Scientist: Which surface of the target does this nanobody cover?

Colleague: The N-terminal strand and neighbouring helices of a plasmid stabilization system protein from Flavobacteriales. The structures and binding effects here may be plausible, but all are computed, not measured.

Scientist: Here is the target: MIIWNKRAENSLDKITNYIGKHFSQKEEDVFVIQVLETLTAIAEFPKAYPETKLLKGARKAVIHPHSTLFYRIDSKKKIRLLLFWDNRNNPRKLK

And the starting nanobody, numbered sequentially: QVQLQESGGGLVQPGGSLRLSCAASGTFFRLSDFGWYRQAPGKERELVASITLGGTTTYAESVEGRFTISRDNVKNTLYLQMNSLKPEDTAMYYCRDESTDSWGQGTQVTVSS

Predicted starting complex, target first:
């Protein structure tokens, strides 16, 4: 089961709003499909993506060269989405 | 914020059919898991059917073969097709966004002659 924490909801909303405003709705839809494919893979294979030291207990899935998902396995049935990160942002906000 | 609104409930005869809808707003609908729950008077709320963001479905034994959960990611709408309805299916039906833990207000289904 996929669980969204608030930071993950808000960060994805910011990324999709940026794409829709500066590019198009079609490009926003393509990005959301890429997110869906990543979440589907995580739901089937929770350990498919490597652990990261950037966030304690987290794993790092690159969705797009400029966008990264951090998630945690809370239990066999629960995958928690922590944050969607735009790689062009200041990395100090991650730390 | 996530908002869920159920519709399609009503009074139906045994053996009849109903289709429940759950319209979602304020969320990335296609990125969430959903479920339909029901609560009859004097009973605990129970899971009826679930569907993952990848389309995998599960059903309670009491409804398997009669009910079908589905989702329309273009319309951001969750459905429950209920066939061969029985008096035991009488309950308030709720949709839930399992991923954000958001609930609709419910829609009443009454199966009675």
């Amino acid at each position: 089961m996929i669980i969204w924490n608030k930071r993950a909801e808000n960060s994805l909303d910011k990324i999709t709003n940026y794409i829709g405003k500066h590019f198009s709705q079609k490009e926003e839809d393509v990005f959301v499909i890429q997110v869906l494919e990543t979440l589907t893979a995580i739901a089937e294979f929770p350990k498919a993506y490597p652990e990261t030291k950037l966030l304690k207990g987290a794993r790092k899935a690159v969705i797009h060269p400029h966008s990264t998902l951090f998630y945690r396995i809370d239990s066999k049935k629960k995958i928690r989405l922590l944050l969607f990160w735009d790689n062009r942002n200041n990395p100090r906000k991650l730390k | 914020q996530v908002q869920l609104q159920e519709s399609g409930g009503g009074l139906v005869q045994p053996g009849g059919s109903l289709r429940l809808s759950c319209a979602a707003s304020g969320t990335f609908f296609r990125l969430s898991d959903f479920g339909w729950y029901r609560q009859a008077p004097g009973k605990e709320r129970e899971l009826v059917a679930s569907i993952t963001l990848g389309g995998t479905t599960t059903y309670a034994e009491s409804v398997e073969g009669r009910f079908t959960i589905s989702r329309d990611n273009v319309k951001n709408t969750l459905y429950l097709q209920m066939n061969s309805l029985k008096p035991e299916d009488t309950a308030m039906y709720y949709c839930r966004d399992e991923s954000t833990d958001s609930w609709g207000q419910g829609t009443q289904v009454t199966v009675s002659s």

The best design so far is our template, and mutations are always in the binder. What happens with leucine 31 to tryptophan, aspartate 33 to glutamate, glycine 54 to tyrosine and serine 99 to leucine?

Colleague: In CDR1, Leu31 nestles among the target's Trp4, Val32, Val35, Leu36 and Leu39, its backbone hydrogen-bonding to Trp4. Asp33 and CDR3's Ser99 hydrogen-bond to the target's Ile2 backbone, and Ser99 also pairs backbones with Trp4. Gly54 has no steady contact. Together, the mutations greatly impair predicted binding. No reliable pose emerges, and no single change can be blamed.

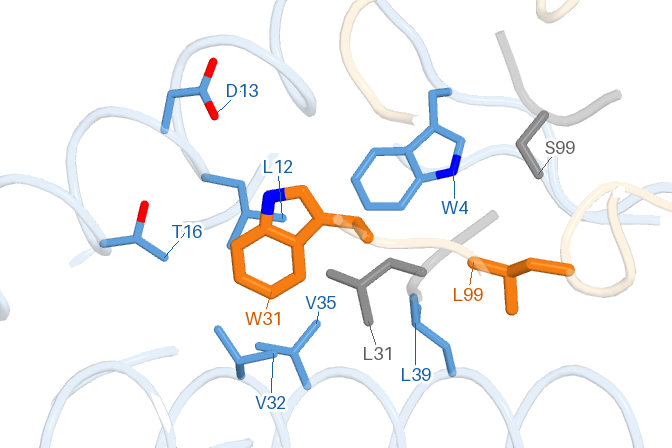
Leucine 31 to tryptophan and serine 99 to leucine near target Trp4 and Val35, with old side chains gray, new ones orange and target residues blue. Dashes in these pictures mark polar contacts in a single prediction; the text counts only contacts that most of the models share.

Scientist: How about phenylalanine 28 to proline, leucine 53 to tyrosine, glutamate 98 to leucine and threonine 100 to isoleucine?

Colleague: Phe28 lies against the target's Leu12, Asp13, Thr16 and Val32, and CDR2's Leu53 against Ile2, Leu36, Leu39 and Thr40. Glu98 meets Met1, while Thr100 grazes Trp4 and Glu9. The prediction is very unfavourable. The binder cannot be placed with confidence, leaving the cause open.

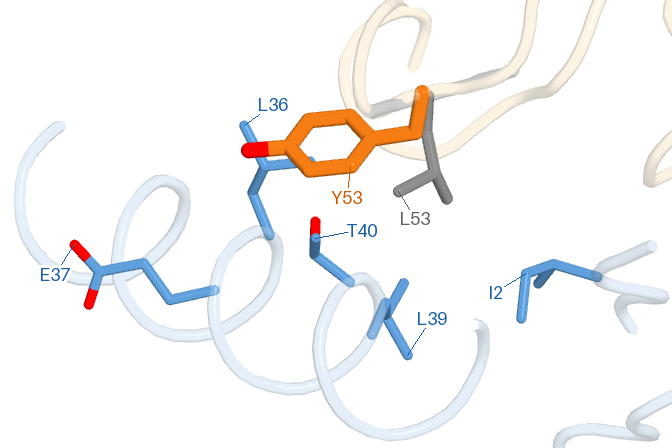
Leucine 53 to tyrosine, overlaid on the template's pose, near target Ile2, Leu36 and Leu39.

Scientist: Is leucine 31 to tryptophan alone expected to raise or lower affinity?

Colleague: That leucine fills the hydrophobic patch beside the target's Trp4. The mutation is predicted to be strongly affinity-reducing. No dependable pose remains, probably because the indole is too bulky.

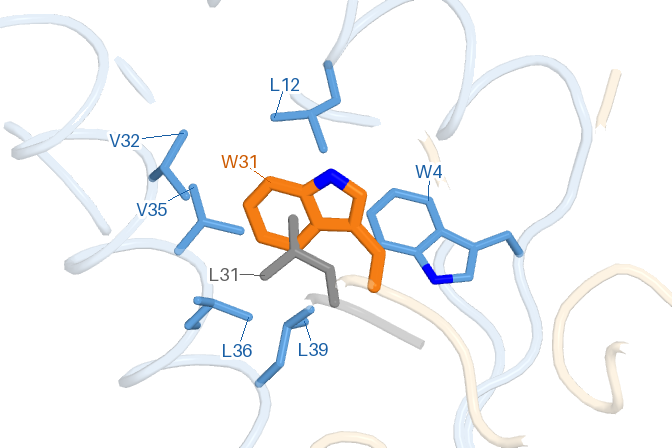
Leucine 31 to tryptophan among target Trp4, Val35 and Leu39.

Scientist: What does aspartate 33 to serine do?

Colleague: Asp33 hydrogen-bonds to the target's Ile2 backbone. The mutation severely impairs modelled binding. Serine makes no lasting contact, Leu31 loses its bond to Trp4, and Phe28 and Leu53 leave the target's Thr16 and Ile2, respectively. Serine may be too short to anchor the loop.

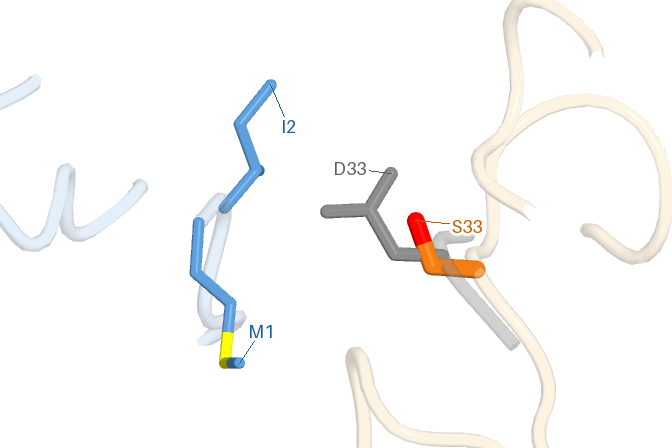
Aspartate 33 to serine beside target Met1 and Ile2.

Scientist: How would you characterise phenylalanine 28 to histidine, leucine 53 to isoleucine, threonine 56 to asparagine and glutamate 98 to isoleucine?

Colleague: Phe28 covers the target's Leu12 and Thr16 area, Leu53 its Leu36 and Leu39 area, and Glu98 its Met1. Thr56 has no regular partner. The effect is favourable: predicted binding improves, and this becomes the template. His28 keeps Leu12 and Thr16, now hydrogen-bonding to the latter. Ile53 keeps Leu36 and Leu39, Ile98 meets Met1, and Asn56 stays free. A polar ring may suit that partly polar helix face, but no mutation is isolated.

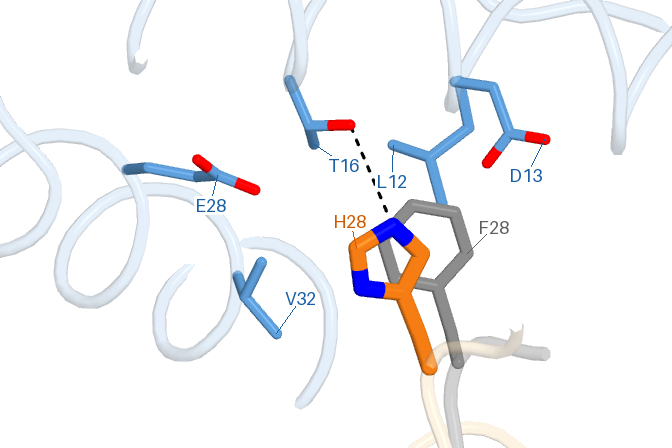
Phenylalanine 28 to histidine near target Leu12, Asp13 and Thr16.

Scientist: How do arginine 30 to valine, leucine 31 to glycine, isoleucine 98 to glycine and serine 99 to lysine rate?

Colleague: Arg30 rests on the target's Val32, Leu31 fills the patch, Ile98 touches Met1 and Ser99 binds the strand. The set is predicted to be sharply affinity-reducing, with no trustworthy pose. The glycines remove hydrophobic surface, which may contribute.

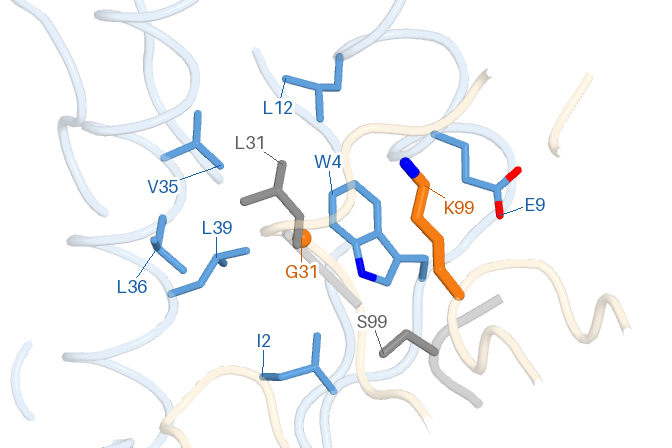
Leucine 31 to glycine and serine 99 to lysine near target Ile2, Trp4 and Leu39.

Scientist: Explain what arginine 30 to threonine does with serine 99 to aspartate.

Colleague: Arg30 contacts the target's Val32, and Ser99 its Ile2 and Trp4. The pair badly impairs computed binding. The pose becomes uncertain, and either mutation could be responsible.

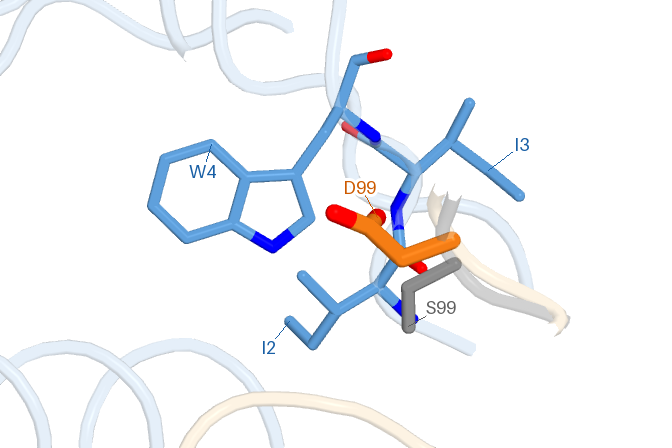
Serine 99 to aspartate, overlaid on the template's pose, beside target Ile2, Ile3 and Trp4.

Scientist: And histidine 28 to threonine with serine 99 to methionine?

Colleague: His28 hydrogen-bonds to the target's Thr16, and Ser99 to its strand. This is highly unfavourable in the prediction, and no convincing complex forms. Losing the ring or the serine hydroxyl might explain it.

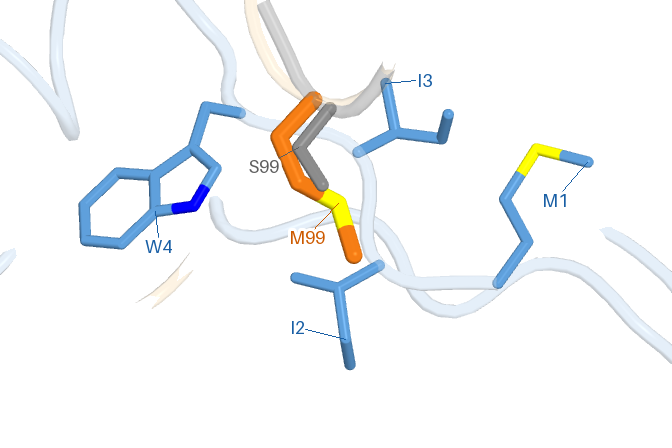
Serine 99 to methionine, overlaid on the template's pose, along target Met1 to Trp4.

Scientist: Which category does serine 99 to aspartate fall into by itself?

Colleague: Ser99 bonds to the backbone at the target's Ile2 and Trp4. Aspartate is predicted to be strongly affinity-reducing, leaving no reliable pose. A hydroxyl can donate a hydrogen bond to a backbone carbonyl and a carboxylate cannot, so this site probably needs a small donor.

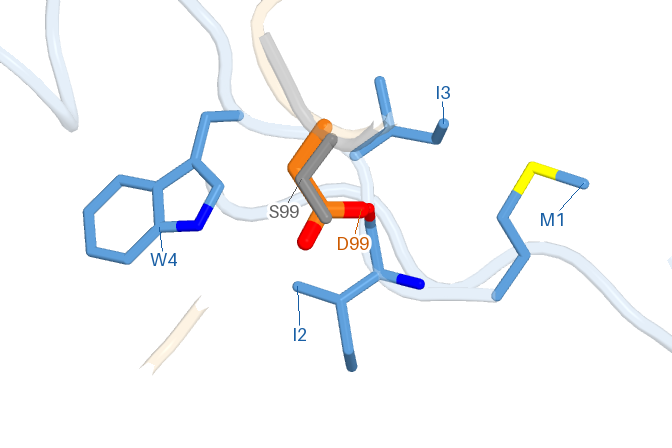
Serine 99 to aspartate, overlaid on the template's pose, along target Met1 to Trp4.

Scientist: What does isoleucine 53 to arginine do?

Colleague: Ile53 leans on the target's Leu36 and Leu39. The mutation greatly impairs expected binding. The binder finds no clear placement, plausibly because a long, charged side chain suits those leucines poorly.

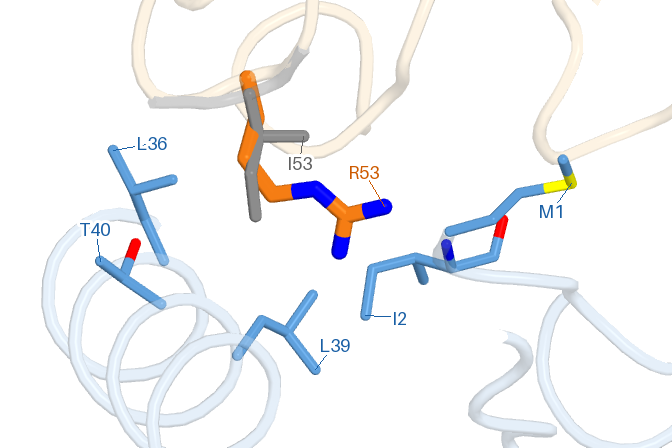
Isoleucine 53 to arginine, overlaid on the template's pose, near target Leu36, Leu39 and Thr40.

Scientist: What is the effect of aspartate 33 to methionine with serine 99 to leucine?

Colleague: Both original residues hydrogen-bond to the target's Ile2 backbone. Modelled binding suffers heavily, with no credible pose. Neither new side chain can replace those polar bonds, a likely reason.

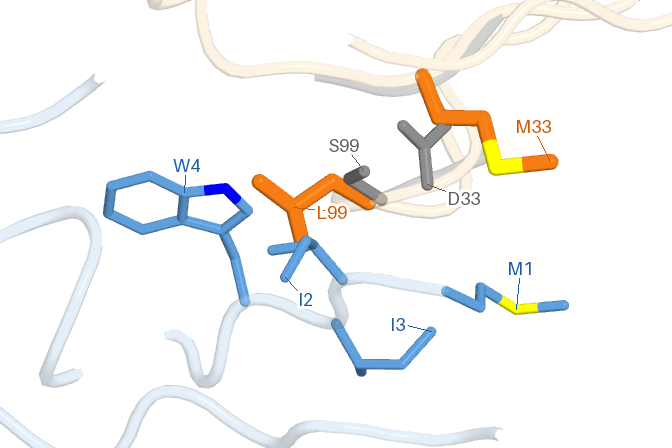
Serine 99 to leucine and aspartate 33 to methionine, overlaid on the template's pose, along target Met1 to Trp4.

Scientist: How would you categorise leucine 31 to proline?

Colleague: Leu31 spans the target's Trp4, Val32, Val35, Leu36 and Leu39. Proline is predicted to be strongly affinity-reducing. It keeps the backbone bond to Trp4 but nestles only against Leu36 and Leu39. The binder's His28 leaves Leu12 and bonds to the target's Glu28, Arg30 shifts from Val32 to Trp4 and Glu9, and Ile98 loses Met1. Proline seems to underfill the patch and shift the loop.

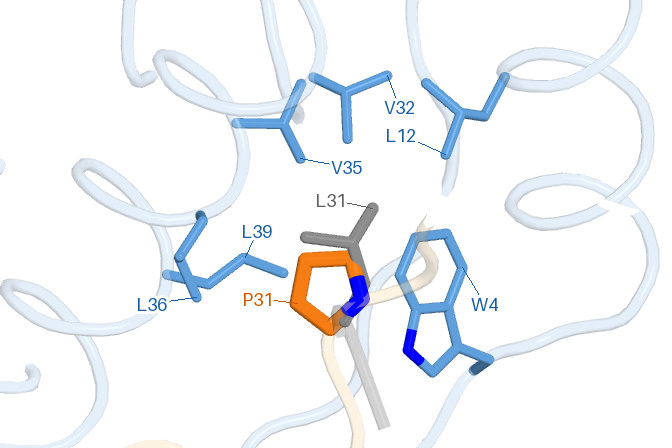
Leucine 31 to proline among target Trp4, Leu36 and Leu39.

Scientist: And leucine 31 to valine?

Colleague: Leucine's reach across that patch includes the target's Val32. Valine impairs predicted binding, though less than proline. It loses Val32 but keeps the other contacts, while His28 trades the target's Thr16 for Glu9. Valine is probably too short.

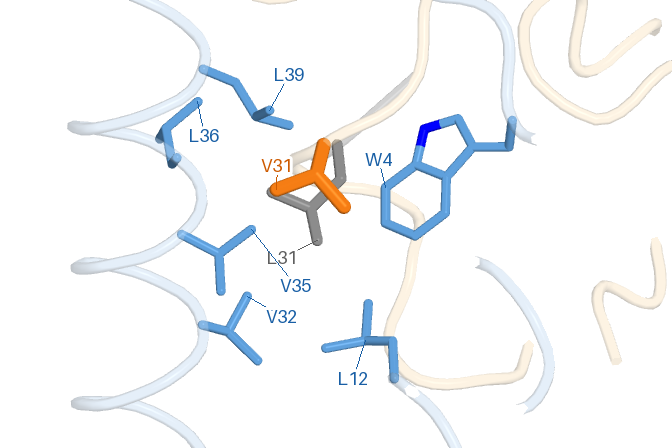
Leucine 31 to valine among target Trp4, Val32 and Val35.

Scientist: Characterise leucine 31 to phenylalanine, serine 32 to phenylalanine, serine 99 to methionine and threonine 100 to serine.

Colleague: Leu31 occupies the patch and Ser99 binds the strand. Ser32 brushes the target's Trp4, while Thr100 now rests against Trp4 and Glu9. The prediction is very unfavourable, without a dependable pose. Crowding around Trp4 is one possible cause.

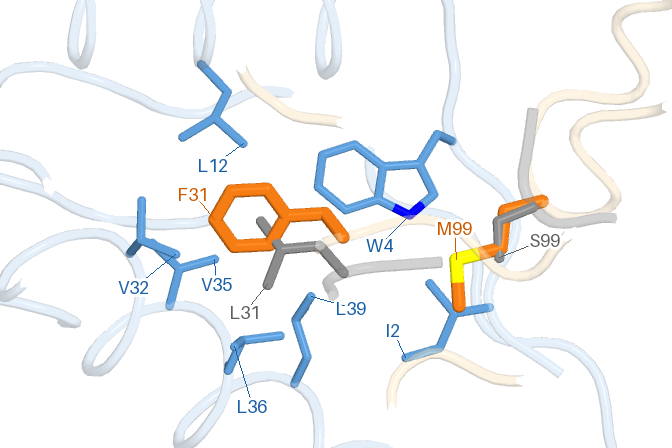
Leucine 31 to phenylalanine and serine 99 to methionine near target Ile2, Trp4 and Val35.

Scientist: Where does arginine 30 to alanine fall?

Colleague: Arg30 lies against the target's Val32. The mutation is predicted to be affinity-enhancing and joins the template. Alanine only skims the target's Leu36, so added contact doesn't explain the gain. Removing a flexible, charged side chain from beside a hydrophobic surface may help.

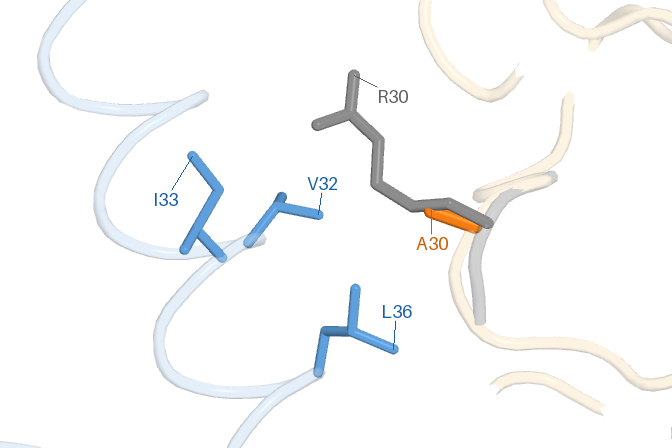
Arginine 30 to alanine near target Val32, Ile33 and Leu36.

Scientist: What do alanine 30 to valine, isoleucine 53 to asparagine, serine 99 to glutamate and threonine 100 to serine do?

Colleague: Ala30 skims the target's Leu36, Ile53 contacts Leu36 and Leu39, Ser99 binds the strand, and Thr100 meets Trp4 and Glu9. The combination severely impairs computed binding, and the pose is unresolved. Glutamate may repeat aspartate's problem at 99, though it isn't isolated.

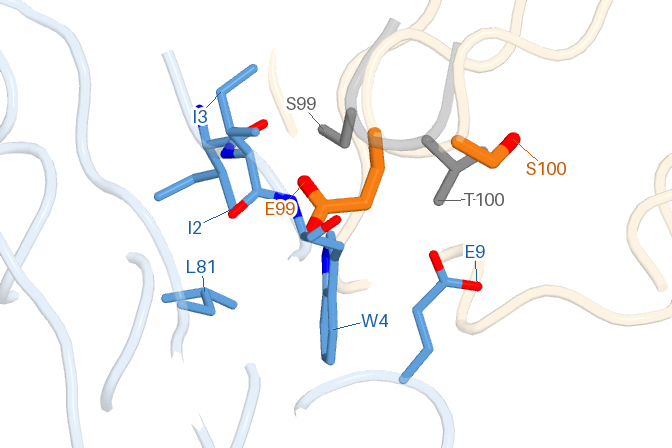
Serine 99 to glutamate and threonine 100 to serine, overlaid on the template's pose, near target Ile2, Trp4 and Glu9.

Scientist: Consider alanine 30 to isoleucine, with isoleucine 53, isoleucine 98 and threonine 100 each to phenylalanine.

Colleague: Ala30 and Ile53 face the target's Leu36, Ile98 its Met1, and Thr100 its Trp4 and Glu9. Predicted binding suffers greatly. Ile30 reaches Val32, Phe53 adds Ile2 and Thr40, Phe100 keeps its partners and Ser99 settles against Trp4. But Phe98 loses Met1, and the hydrogen bonds from Leu31 to Trp4 and from Asp33 and Ser99 to Ile2 vanish. The bulk may push the binder out of register with the strand.

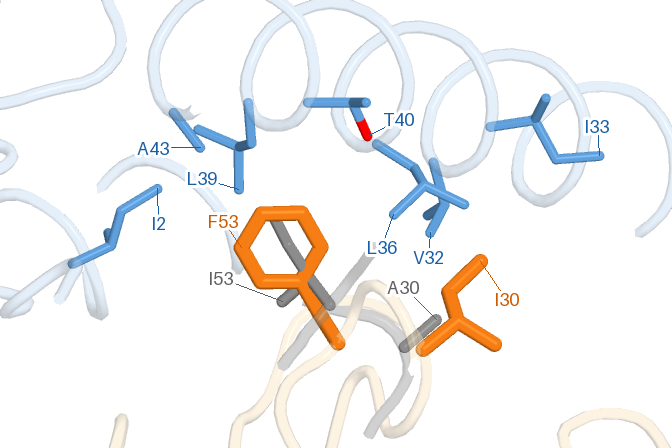
Isoleucine 53 to phenylalanine and alanine 30 to isoleucine near target Val32, Leu36 and Thr40.

Scientist: How would you class leucine 31 to isoleucine with serine 32 to threonine?

Colleague: Leu31 fills the patch, and Ser32 lightly touches the target's Trp4. The pair is predicted to be strongly affinity-reducing. Ile31 keeps the hydrophobic contacts but loses the backbone bond, Thr32 has no steady partner, and Ser99 gains contact with Trp4. These changes hardly explain so large a drop; adjacent beta-branched residues might strain the loop.

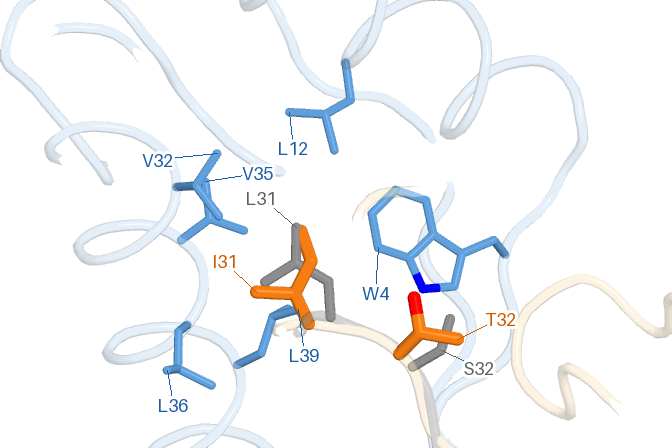
Leucine 31 to isoleucine and serine 32 to threonine near target Trp4, Val35 and Leu36.

Scientist: What do serine 32 to methionine and phenylalanine 34 to methionine do?

Colleague: Ser32 just grazes the target's Trp4, and Phe34 makes no steady contact. Together they enhance predicted binding and are kept. Met32 lies against Trp4, Met34 stays off the target, and Ile53 gains Ile2. Leu31's backbone bond and Thr100's contact with Trp4 both disappear, so that bond seems dispensable. Methionine's flexible chain may suit the indole, though the pair shares the credit.

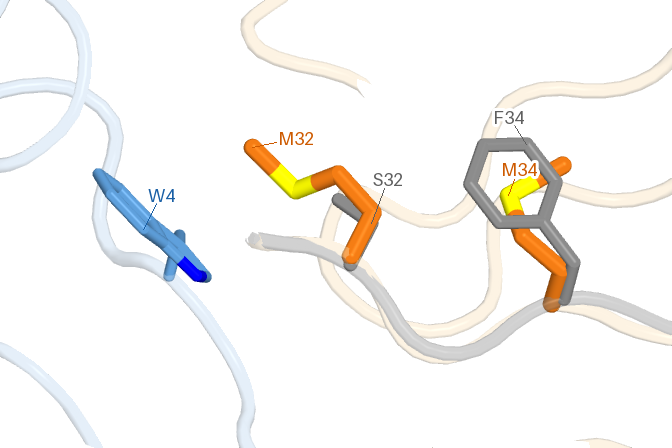
Serine 32 to methionine and phenylalanine 34 to methionine, with target Trp4.

Scientist: Which design is best overall?

Colleague: That one, which carries His28, Ala30, Met32, Met34, Ile53, Asn56 and Ile98. Its modelled interface is confident, and its predicted binding is far better than the start's.

Its sequence is: QVQLQESGGGLVQPGGSLRLSCAASGTHFALMDMGWYRQAPGKERELVASITIGGNTTYAESVEGRFTISRDNVKNTLYLQMNSLKPEDTAMYYCRDISTDSWGQGTQVTVSS

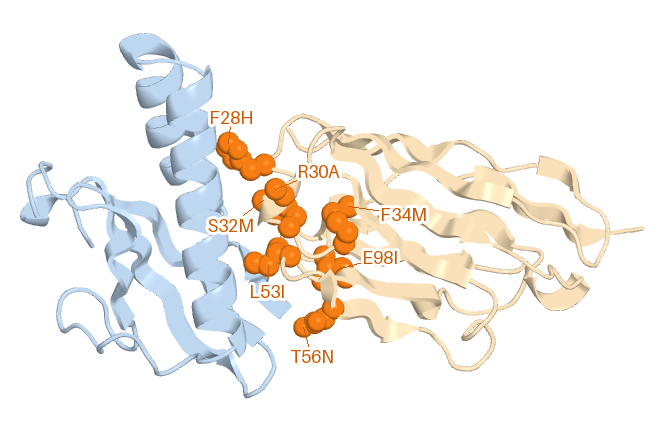
The final complex, target pale blue and binder pale orange, with side chains that differ from the start as orange spheres.

Scientist: So what does this target want from a binder?

Colleague: The predictions favour leucine at binder position 31, filling the patch around the target's Trp4, Val35 and Leu39, with Asp33 and Ser99 hydrogen-bonding to the strand backbone. Around that core they favour a small residue at 30 and a medium aliphatic one at 53. With less certain individual credit, they also favour histidine at 28, finally bonding to the target's Asp13 and Thr16, methionine at 32 against Trp4, and isoleucine at 98 against Met1. They argue against enlarging or shrinking Leu31, shortening Asp33, putting charge at 53 or 99, and adding bulk at the cost of the bonds to Ile2.